The surface this minibinder covered on the bacterial enamine deaminase RidA was formed by helices and their neighbouring loops. It was largely polar and rich in acidic side chains, with a small hydrophobic patch among them. All structures and outcomes here were computed by a model, and none has been tested at the bench.

Target sequence: MPRQHINPDTLMKMSSYSQVVVASGSRTVYVAGQGAFDSEMRLIGAGDYYAQTVKALQNLATALEAAGAQLSDVVSSVMYVKDLNPAVLEQFSRAVSEALDGKPFPPNASTMVGVQALGFPDMLVEISAVAVID

Starting binder, 64 residues: MTTTEKYQKAILDLGAIIKLLRALARETEDEEAAKAYLKLRDRVKNINVDVHRRKHKYEKAQAQ

Modelled complex:
């Protein structure tokens, strides 16, 4: 496998992400931030961080699919969460752990950050990613 | 089956339908049919999100 996950013993460890991902492949896929919108621009899961995160991850998978990639090909991701706090983090993290038919979004070199607002009304989460494929 | 197990099974079965609709869209030479299959898949994805949401609410209520 061209992809290697490295979690040095001298850095903190959590099963939800990798400290380092080394990837080798002929194509790099850049995916724009995904929110919880369907193909008709309707927001799915208004007011619900859990539901919006599940939908955003499904949309990320759909975007990757268009490039011949899948979520397990993601090497790096950024997760933007409106008004991040412990209660919000619990909902977001629960969704990340089970969004793929009960399975987690595969660990990658990810960053999660709280923001004051996102680009659309009522948008609570946005997820962008980079994948590497052959 | 427990209630949580029923929710999880519904999520998996909806996931299987989503995969089949994509396969149907990829395999057909009829462009209008392919578009129809993908629209159906999108609707089923929304139902899948709703089942995820209901399972989560149920599990939170059980923890209280």
């Amino acid at each position: 496998m061209p992809r290697q996950h490295i979690n040095p013993d001298t850095l903190m460890k959590m099963s939800s992400y990798s400290q380092v991902v080394v990837a080798s492949g002929s194509r790099t896929v850049y995916v724009a931030g995904q929110g919880a919108f369907d193909s008709e621009m309707r927001l799915i899961g208004a007011g619900d961080y859990y539901a919006q995160t599940v939908k955003a991850l499904q949309n990320l998978a759909t975007a990757l699919e268009a490039a011949g990639a899948q979520l397990s090909d993601v090497v790096s991701s950024v997760m933007y969460v409106k008004d991040l706090n412990p209660a919000v983090l619990e909902q977001f993290s629960r969704a990340v752990s089970e969004a793929l038919d009960g399975k987690p979004f595969p660990p990658n070199a990810s960053t999660m950050v709280g923001v004051q607002a996102l680009g659309f009304p009522d948008m609570l989460v946005e997820i962008s990613a980079v994948a590497v494929i052959d | 089956m427990t209630t949580t197990e029923k929710y999880q099974k519904a999520i998996l079965d909806l996931g299987a339908i989503i995969k089949l609709l994509r396969a149907l869209a990829r395999e057909t030479e009829d462009e209008e049919a392919a578009k129809a299959y993908l629209k159906l898949r999108d609707r089923v994805k929304n139902i899948n999100v709703d089942v995820h949401r209901r399972k989560h609410k149920y599990e939170k209520a059980q923890a209280q």

The binder's second helix supplied most of the interface, with V49 resting against target I44, A51 and K55. From the first helix, I11 touched target D101 and R22 formed a salt bridge with target E65. A script chose the mutations, applying each set to the best design so far, the incumbent.

## Design 1: R53K/K55A

On the second helix, binder R53 lay against target A51 and formed a salt bridge with D48, while binder K55 paired with target E98, close to the like charge of R94. Computed against the starting design, R53K/K55A was strongly negative for binding and was dropped. No reliable complex emerged. Lysine may have replaced arginine poorly, or alanine may have cost a useful ion pair.

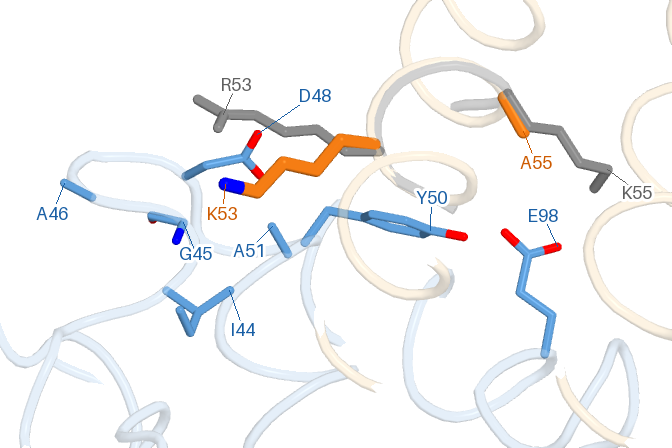
R53K/K55A laid onto the earlier pose near target D48, A51 and E98, with old side chains gray, new ones orange and target residues blue. Here and below, any dashes link polar atoms that lie close in one sampled model; the text follows the consensus of the predictions, so the two can differ.

## Design 2: N46F/H56Y

Binder N46 hydrogen bonded to target D38 and K55 and touched I44, and binder H56 leaned on target Y50. N46F/H56Y presumably made the binder far inferior to the incumbent. The model could not place it with confidence. Phenylalanine cannot make asparagine's side-chain hydrogen bonds, a plausible cost, although the larger ring at 56 could also have been responsible.

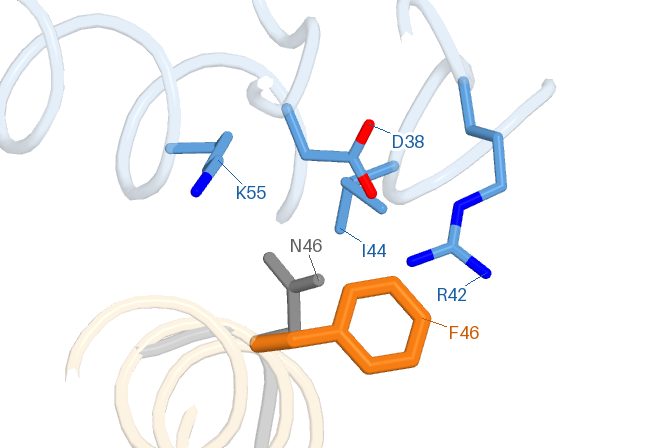
N46F superimposed on the earlier pose, beside target D38, I44 and K55.

## Design 3: D42N/E59D

Binder D42 hydrogen bonded to target S39 near the like charge of D38, and binder E59 paired with target R94 near E98. The D42N/E59D variant probably bound worse, according to the model, and had no dependable pose. Any relief from neutralising position 42 may have been outweighed by a shorter reach toward R94, or the charge at 42 may itself have been useful.

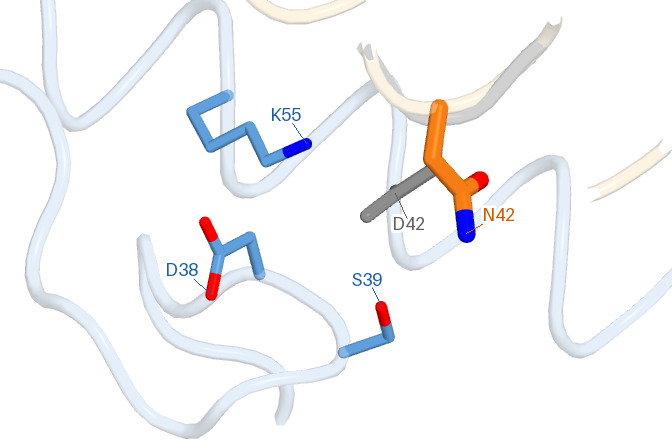
D42N laid onto the earlier pose, with target D38, S39 and K55.

## Design 4: H52A

Binder H52 sat against target Y50, V54 and A99. Following H52A, the binder was predicted to hold the target more tightly, and it became the incumbent. Alanine only grazed Y50, while binder N48 gained a hydrogen bond to target D101. Removing the ring may have let the helix settle differently, since the reduced packing alone would not explain a gain.

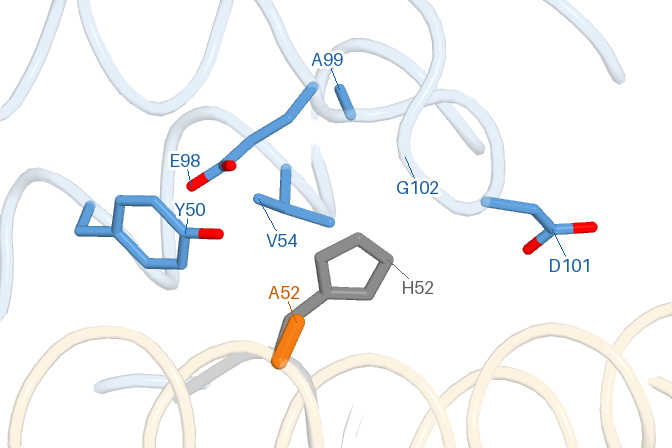
H52A facing target Y50, V54 and A99, with D101 also drawn.

## Design 5: R41Y/K55H

Binder R41 and K55 formed salt bridges with target E65 and E98, respectively. When R41Y/K55H was compared with the incumbent, its predicted binding was judged far worse. Its placement was uncertain. Tyrosine is neutral and histidine mostly so, which suggests that this acidic surface needed at least one of those positive charges.

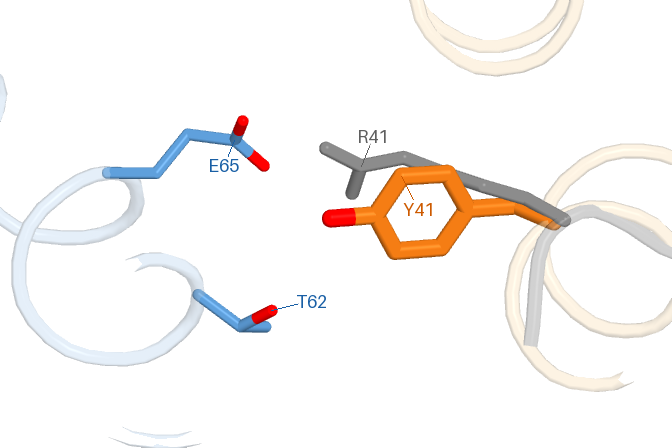
R41Y overlaid on the earlier pose, next to target T62 and E65.

## Design 6: H56R

In the incumbent, binder H56 was nestled against target Y50 and R94. The computed effect of H56R on binding was strongly negative, and no trustworthy pose remained. As a lone mutation, it showed that this position was sensitive. Arginine probably fitted Y50 less well than a compact ring, and it would have brought a positive charge close to R94.

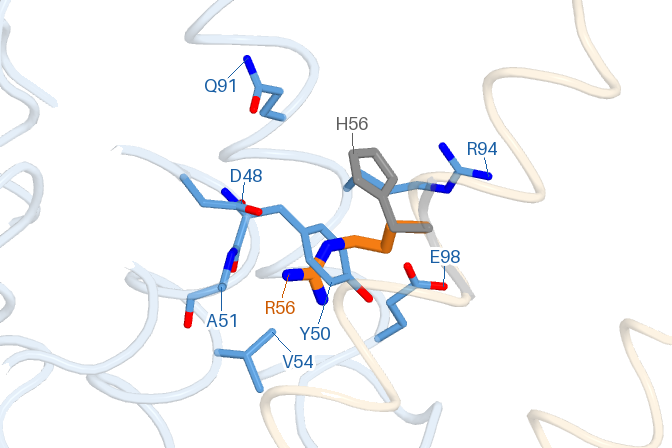
H56R laid onto the earlier pose, among target Y50, Q91, R94 and E98.

## Design 7: R53N/K57L

Binder R53 rested on target D48 and A51, whereas binder K57 only brushed D48. R53N/K57L presumably left the binder inferior to the incumbent. The model found no convincing arrangement for it. Both mutations removed positive charge near an aspartate, and the closer involvement of R53 made it the likelier cause, though it was not tested alone.

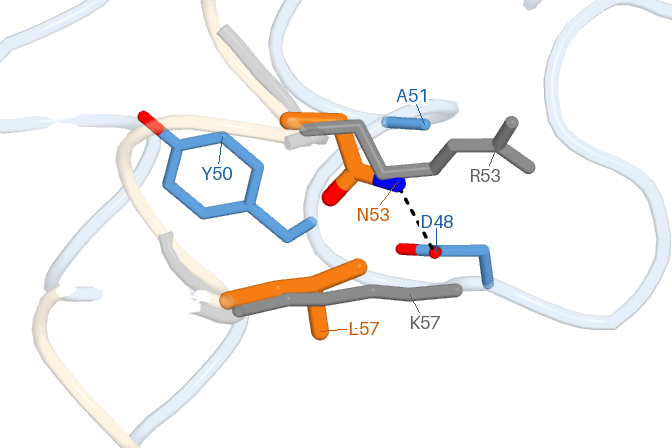
R53N/K57L with target D48, Y50 and A51.

## Design 8: K45M

Binder K45, on the second helix, hydrogen bonded to target T62. The K45M variant was predicted to bind better and was carried forward with H52A. Methionine lay along target Q58, and its backbone hydrogen bonded to that residue, while binder D42 lost a salt bridge with target K55. A flexible nonpolar chain may have covered Q58 without the cost of partly burying a charge.

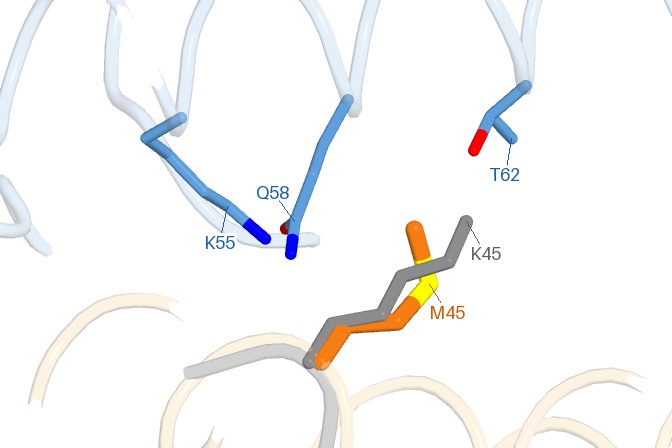
K45M beside target K55, Q58 and T62.

## Design 9: N48Q

Binder N48 made a hydrogen bond to target D101. Following N48Q, the binder was expected to bind about as tightly as the incumbent, which stayed in place. The longer amide reached both target Q58 and D101. Exposed hydrogen bonds compete with water, which may be why the added contact brought no clear benefit.

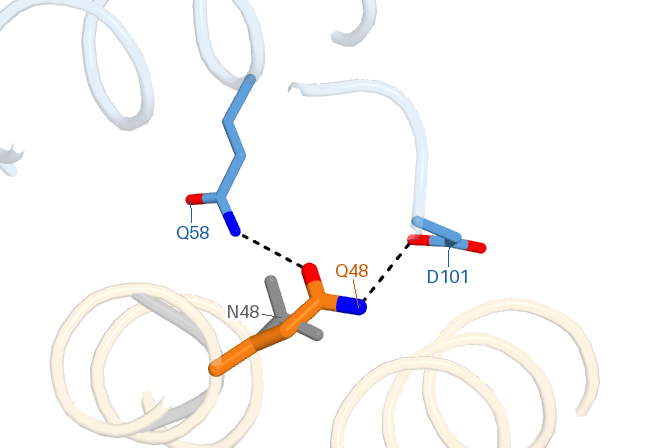
N48Q with target Q58 and D101.

## Design 10: Q8K/D42E

Binder Q8, on the first helix, hydrogen bonded to the backbone of target D101, and binder D42 bonded to target S39 near D38. Set against the incumbent, Q8K/D42E was judged better in predicted binding, and both mutations were kept.

K8 made no lasting contact. E42, still near D38, packed against S39 and bonded to its side chain and backbone. Binder A52 settled onto target Y50, but binder N46 and N48 lost hydrogen bonds to target D38 and D101, and binder R53 lost its salt bridge with D48. Glutamate's reach may have suited the S39 loop, though extra positive charge at 8 could also have helped.

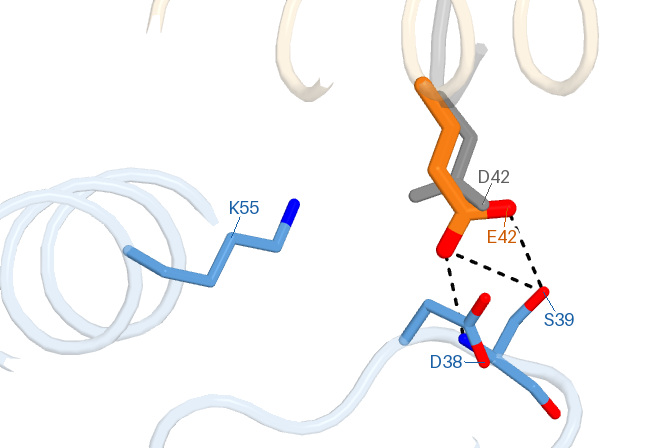
D42E next to target D38, S39 and K55.

## Design 11: N48Q/D50E

Binder N48 now hydrogen bonded to target Q58, and binder D50 had no regular partner on the target. N48Q/D50E was computed to be positive for binding and became the incumbent. Q48 bridged target Q58 and D101, E50 stayed uninvolved, and binder R53 regained its salt bridge with target D48. Because N48Q had been neutral earlier, the gain could have come from the changed background or from glutamate, which favors a helix more than aspartate does.

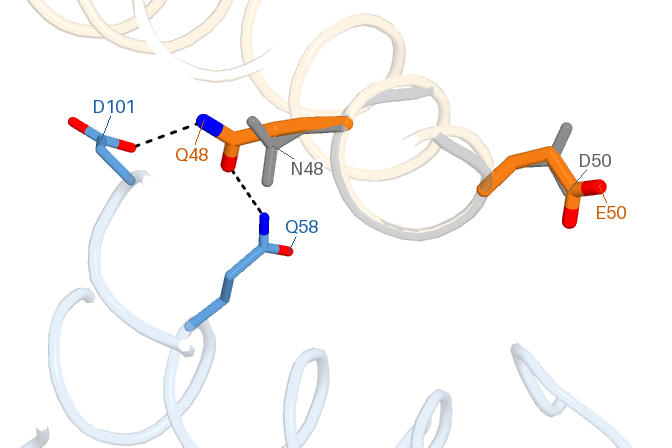
N48Q/D50E shown with target Q58 and D101.

## Design 12: M45N

Binder M45 packed against target Q58 and bonded to it through the backbone. In predicted binding, M45N made the binder inferior to the incumbent. Asparagine kept the same kinds of contact, so these did not explain the loss. A short polar side chain probably buried less nonpolar surface than methionine had.

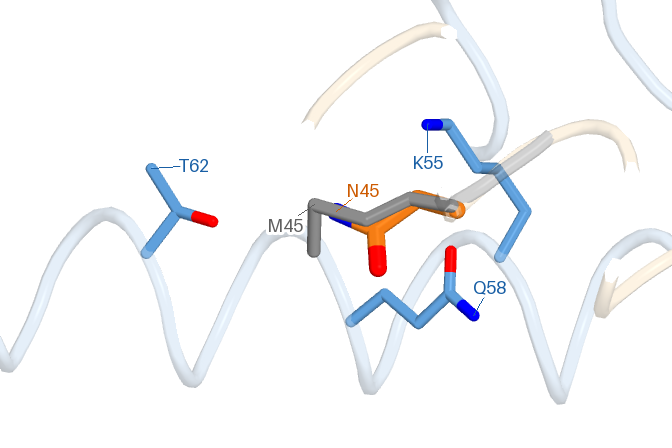
M45N near target K55, Q58 and T62.

## Design 13: A52H

Binder A52 touched target Y50, and A52H restored the starting residue. The variant was modelled as binding about equally, so alanine stayed. Histidine again contacted target Y50, V54 and A99. Alanine's earlier advantage apparently depended on the surrounding sequence, and in neither setting did the ring's broader packing pay off.

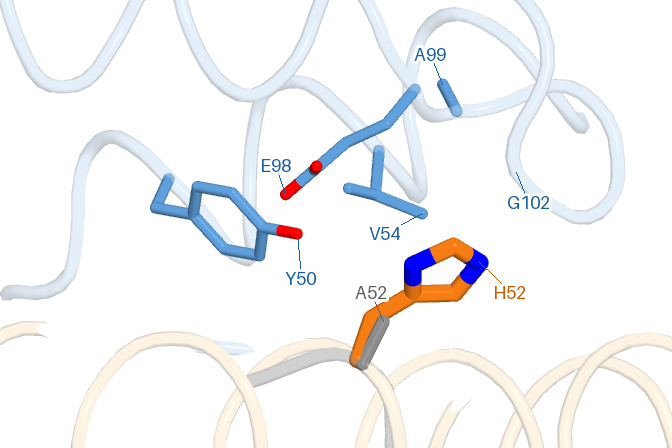
A52H facing target Y50, V54 and A99.

## Design 14: L12N/R53W

Binder L12, on the first helix, skimmed target D101, while binder R53 lay on target A51 and paired with D48. Following L12N/R53W, the binder was expected to bind less tightly. N12 had no stable contact. W53 covered target G45, D48 and A51 and hydrogen bonded to D48, and binder A52 came away from target Y50. Extra bulk may have been a poor trade for the salt bridge, although L12N could have contributed.

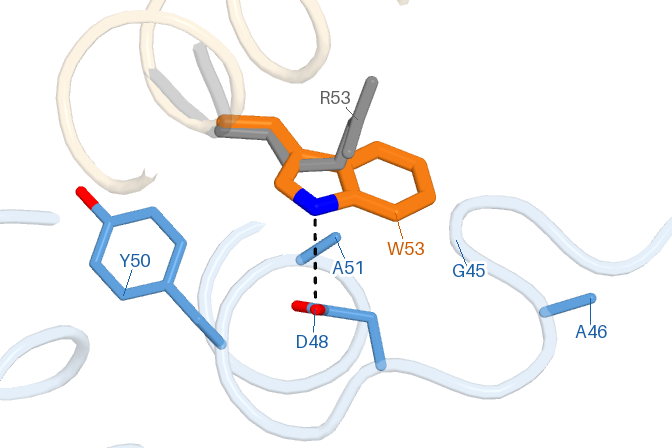
R53W against target G45, D48, Y50 and A51.

## Design 15: M45R/H56A

Binder M45 lay along target Q58, and binder H56 against target Y50. Compared with the incumbent, M45R/H56A was judged far worse in modelled binding. Yet R45 kept contact with Q58, hydrogen bonded to target T62 and paired with E65. A56 touched target Y50 and R94, bonding to the latter through its backbone, and binder E42 gained packing against target D38.

These contacts did not account for the drop. Designs 6 and 8 suggested that losing histidine at 56 and returning a charge to 45 could each have been costly.

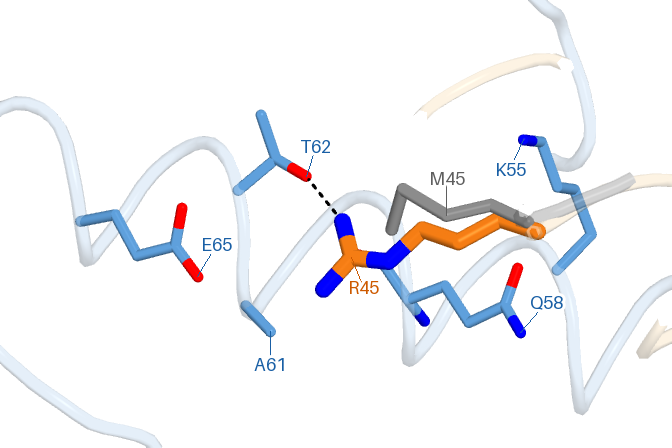
M45R with target Q58, T62 and E65.

## Design 16: R53V/E59I

Binder R53 and E59 held salt bridges with target D48 and R94, respectively. R53V/E59I came out negative for computed binding. V53 touched target Y50 and A51, I59 hardly reached R94, and binder V49 lost contact with target I44. The missing ion pairs were a likely cause, and beta-branched residues may also have weakened the helix.

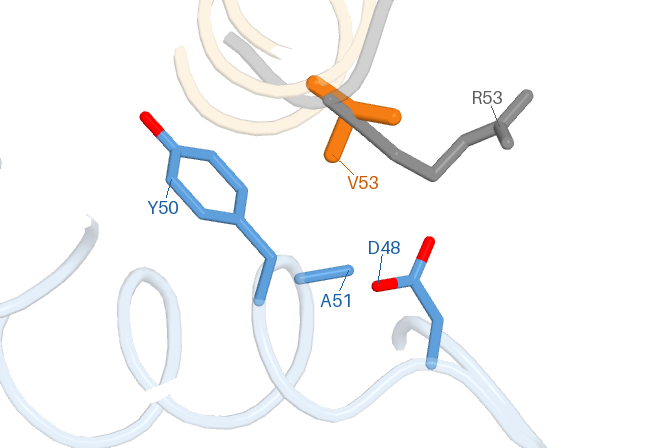
R53V beside target D48, Y50 and A51.

## Design 17: E42D/A52Q

Binder E42 packed against and hydrogen bonded to target S39, and binder A52 rested on target Y50. E42D/A52Q presumably made the binder inferior to the incumbent. D42 kept the hydrogen bonds and paired with target K55, but gave up the packing on S39. Q52 traded Y50 for a hydrogen bond to the backbone of target A99, and binder N46 bonded to target D38 again. The lost packing may have mattered more than the polar gains, though neither mutation was isolated.

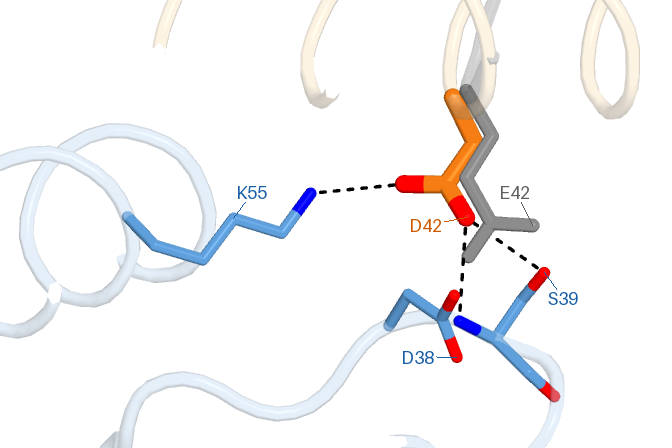
E42D near target D38, S39 and K55.

## The best design and its lessons

Design 11 was the overall best, carrying Q8K/D42E/K45M/N48Q/D50E/H52A. It was predicted to bind far better than the start, with a confidently modelled interface that also included binder K39, hydrogen bonded to target S39 and paired with E40.

Final binder: MTTTEKYKKAILDLGAIIKLLRALARETEDEEAAKAYLKLRERVMNIQVEVARRKHKYEKAQAQ

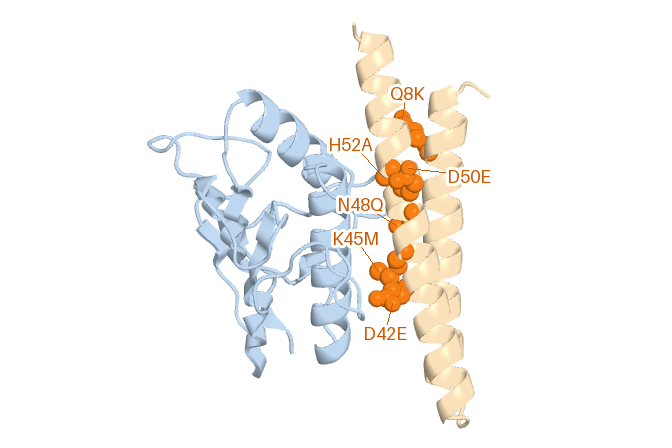
The final complex, with the target pale blue, the binder pale orange and side chains that differ from the start as orange spheres.

The predictions favored a helix with modest nonpolar packing in the middle and matched charges around it. In the middle, binder V49, never varied, covered target I44 and A51. Methionine at 45 suited target Q58 better than lysine or asparagine, alanine was enough at 52, and histidine at 56 belonged beside target Y50. Glutamate at 42, against target S39, and glutamine at 48, between target Q58 and D101, appeared in gains only alongside other mutations.

Around that centre, the favored pairings were binder R22 and R41 with target E65, binder R53 with target D48, binder K55 with target E98, and binder E59 with target R94. Every design that replaced one of these fared worse, although each carried a second mutation and R22 was never changed. The predictions argued against trading those charges for neutral side chains, against arginine at 56, and against assuming that more hydrogen bonds or salt bridges meant a better binder.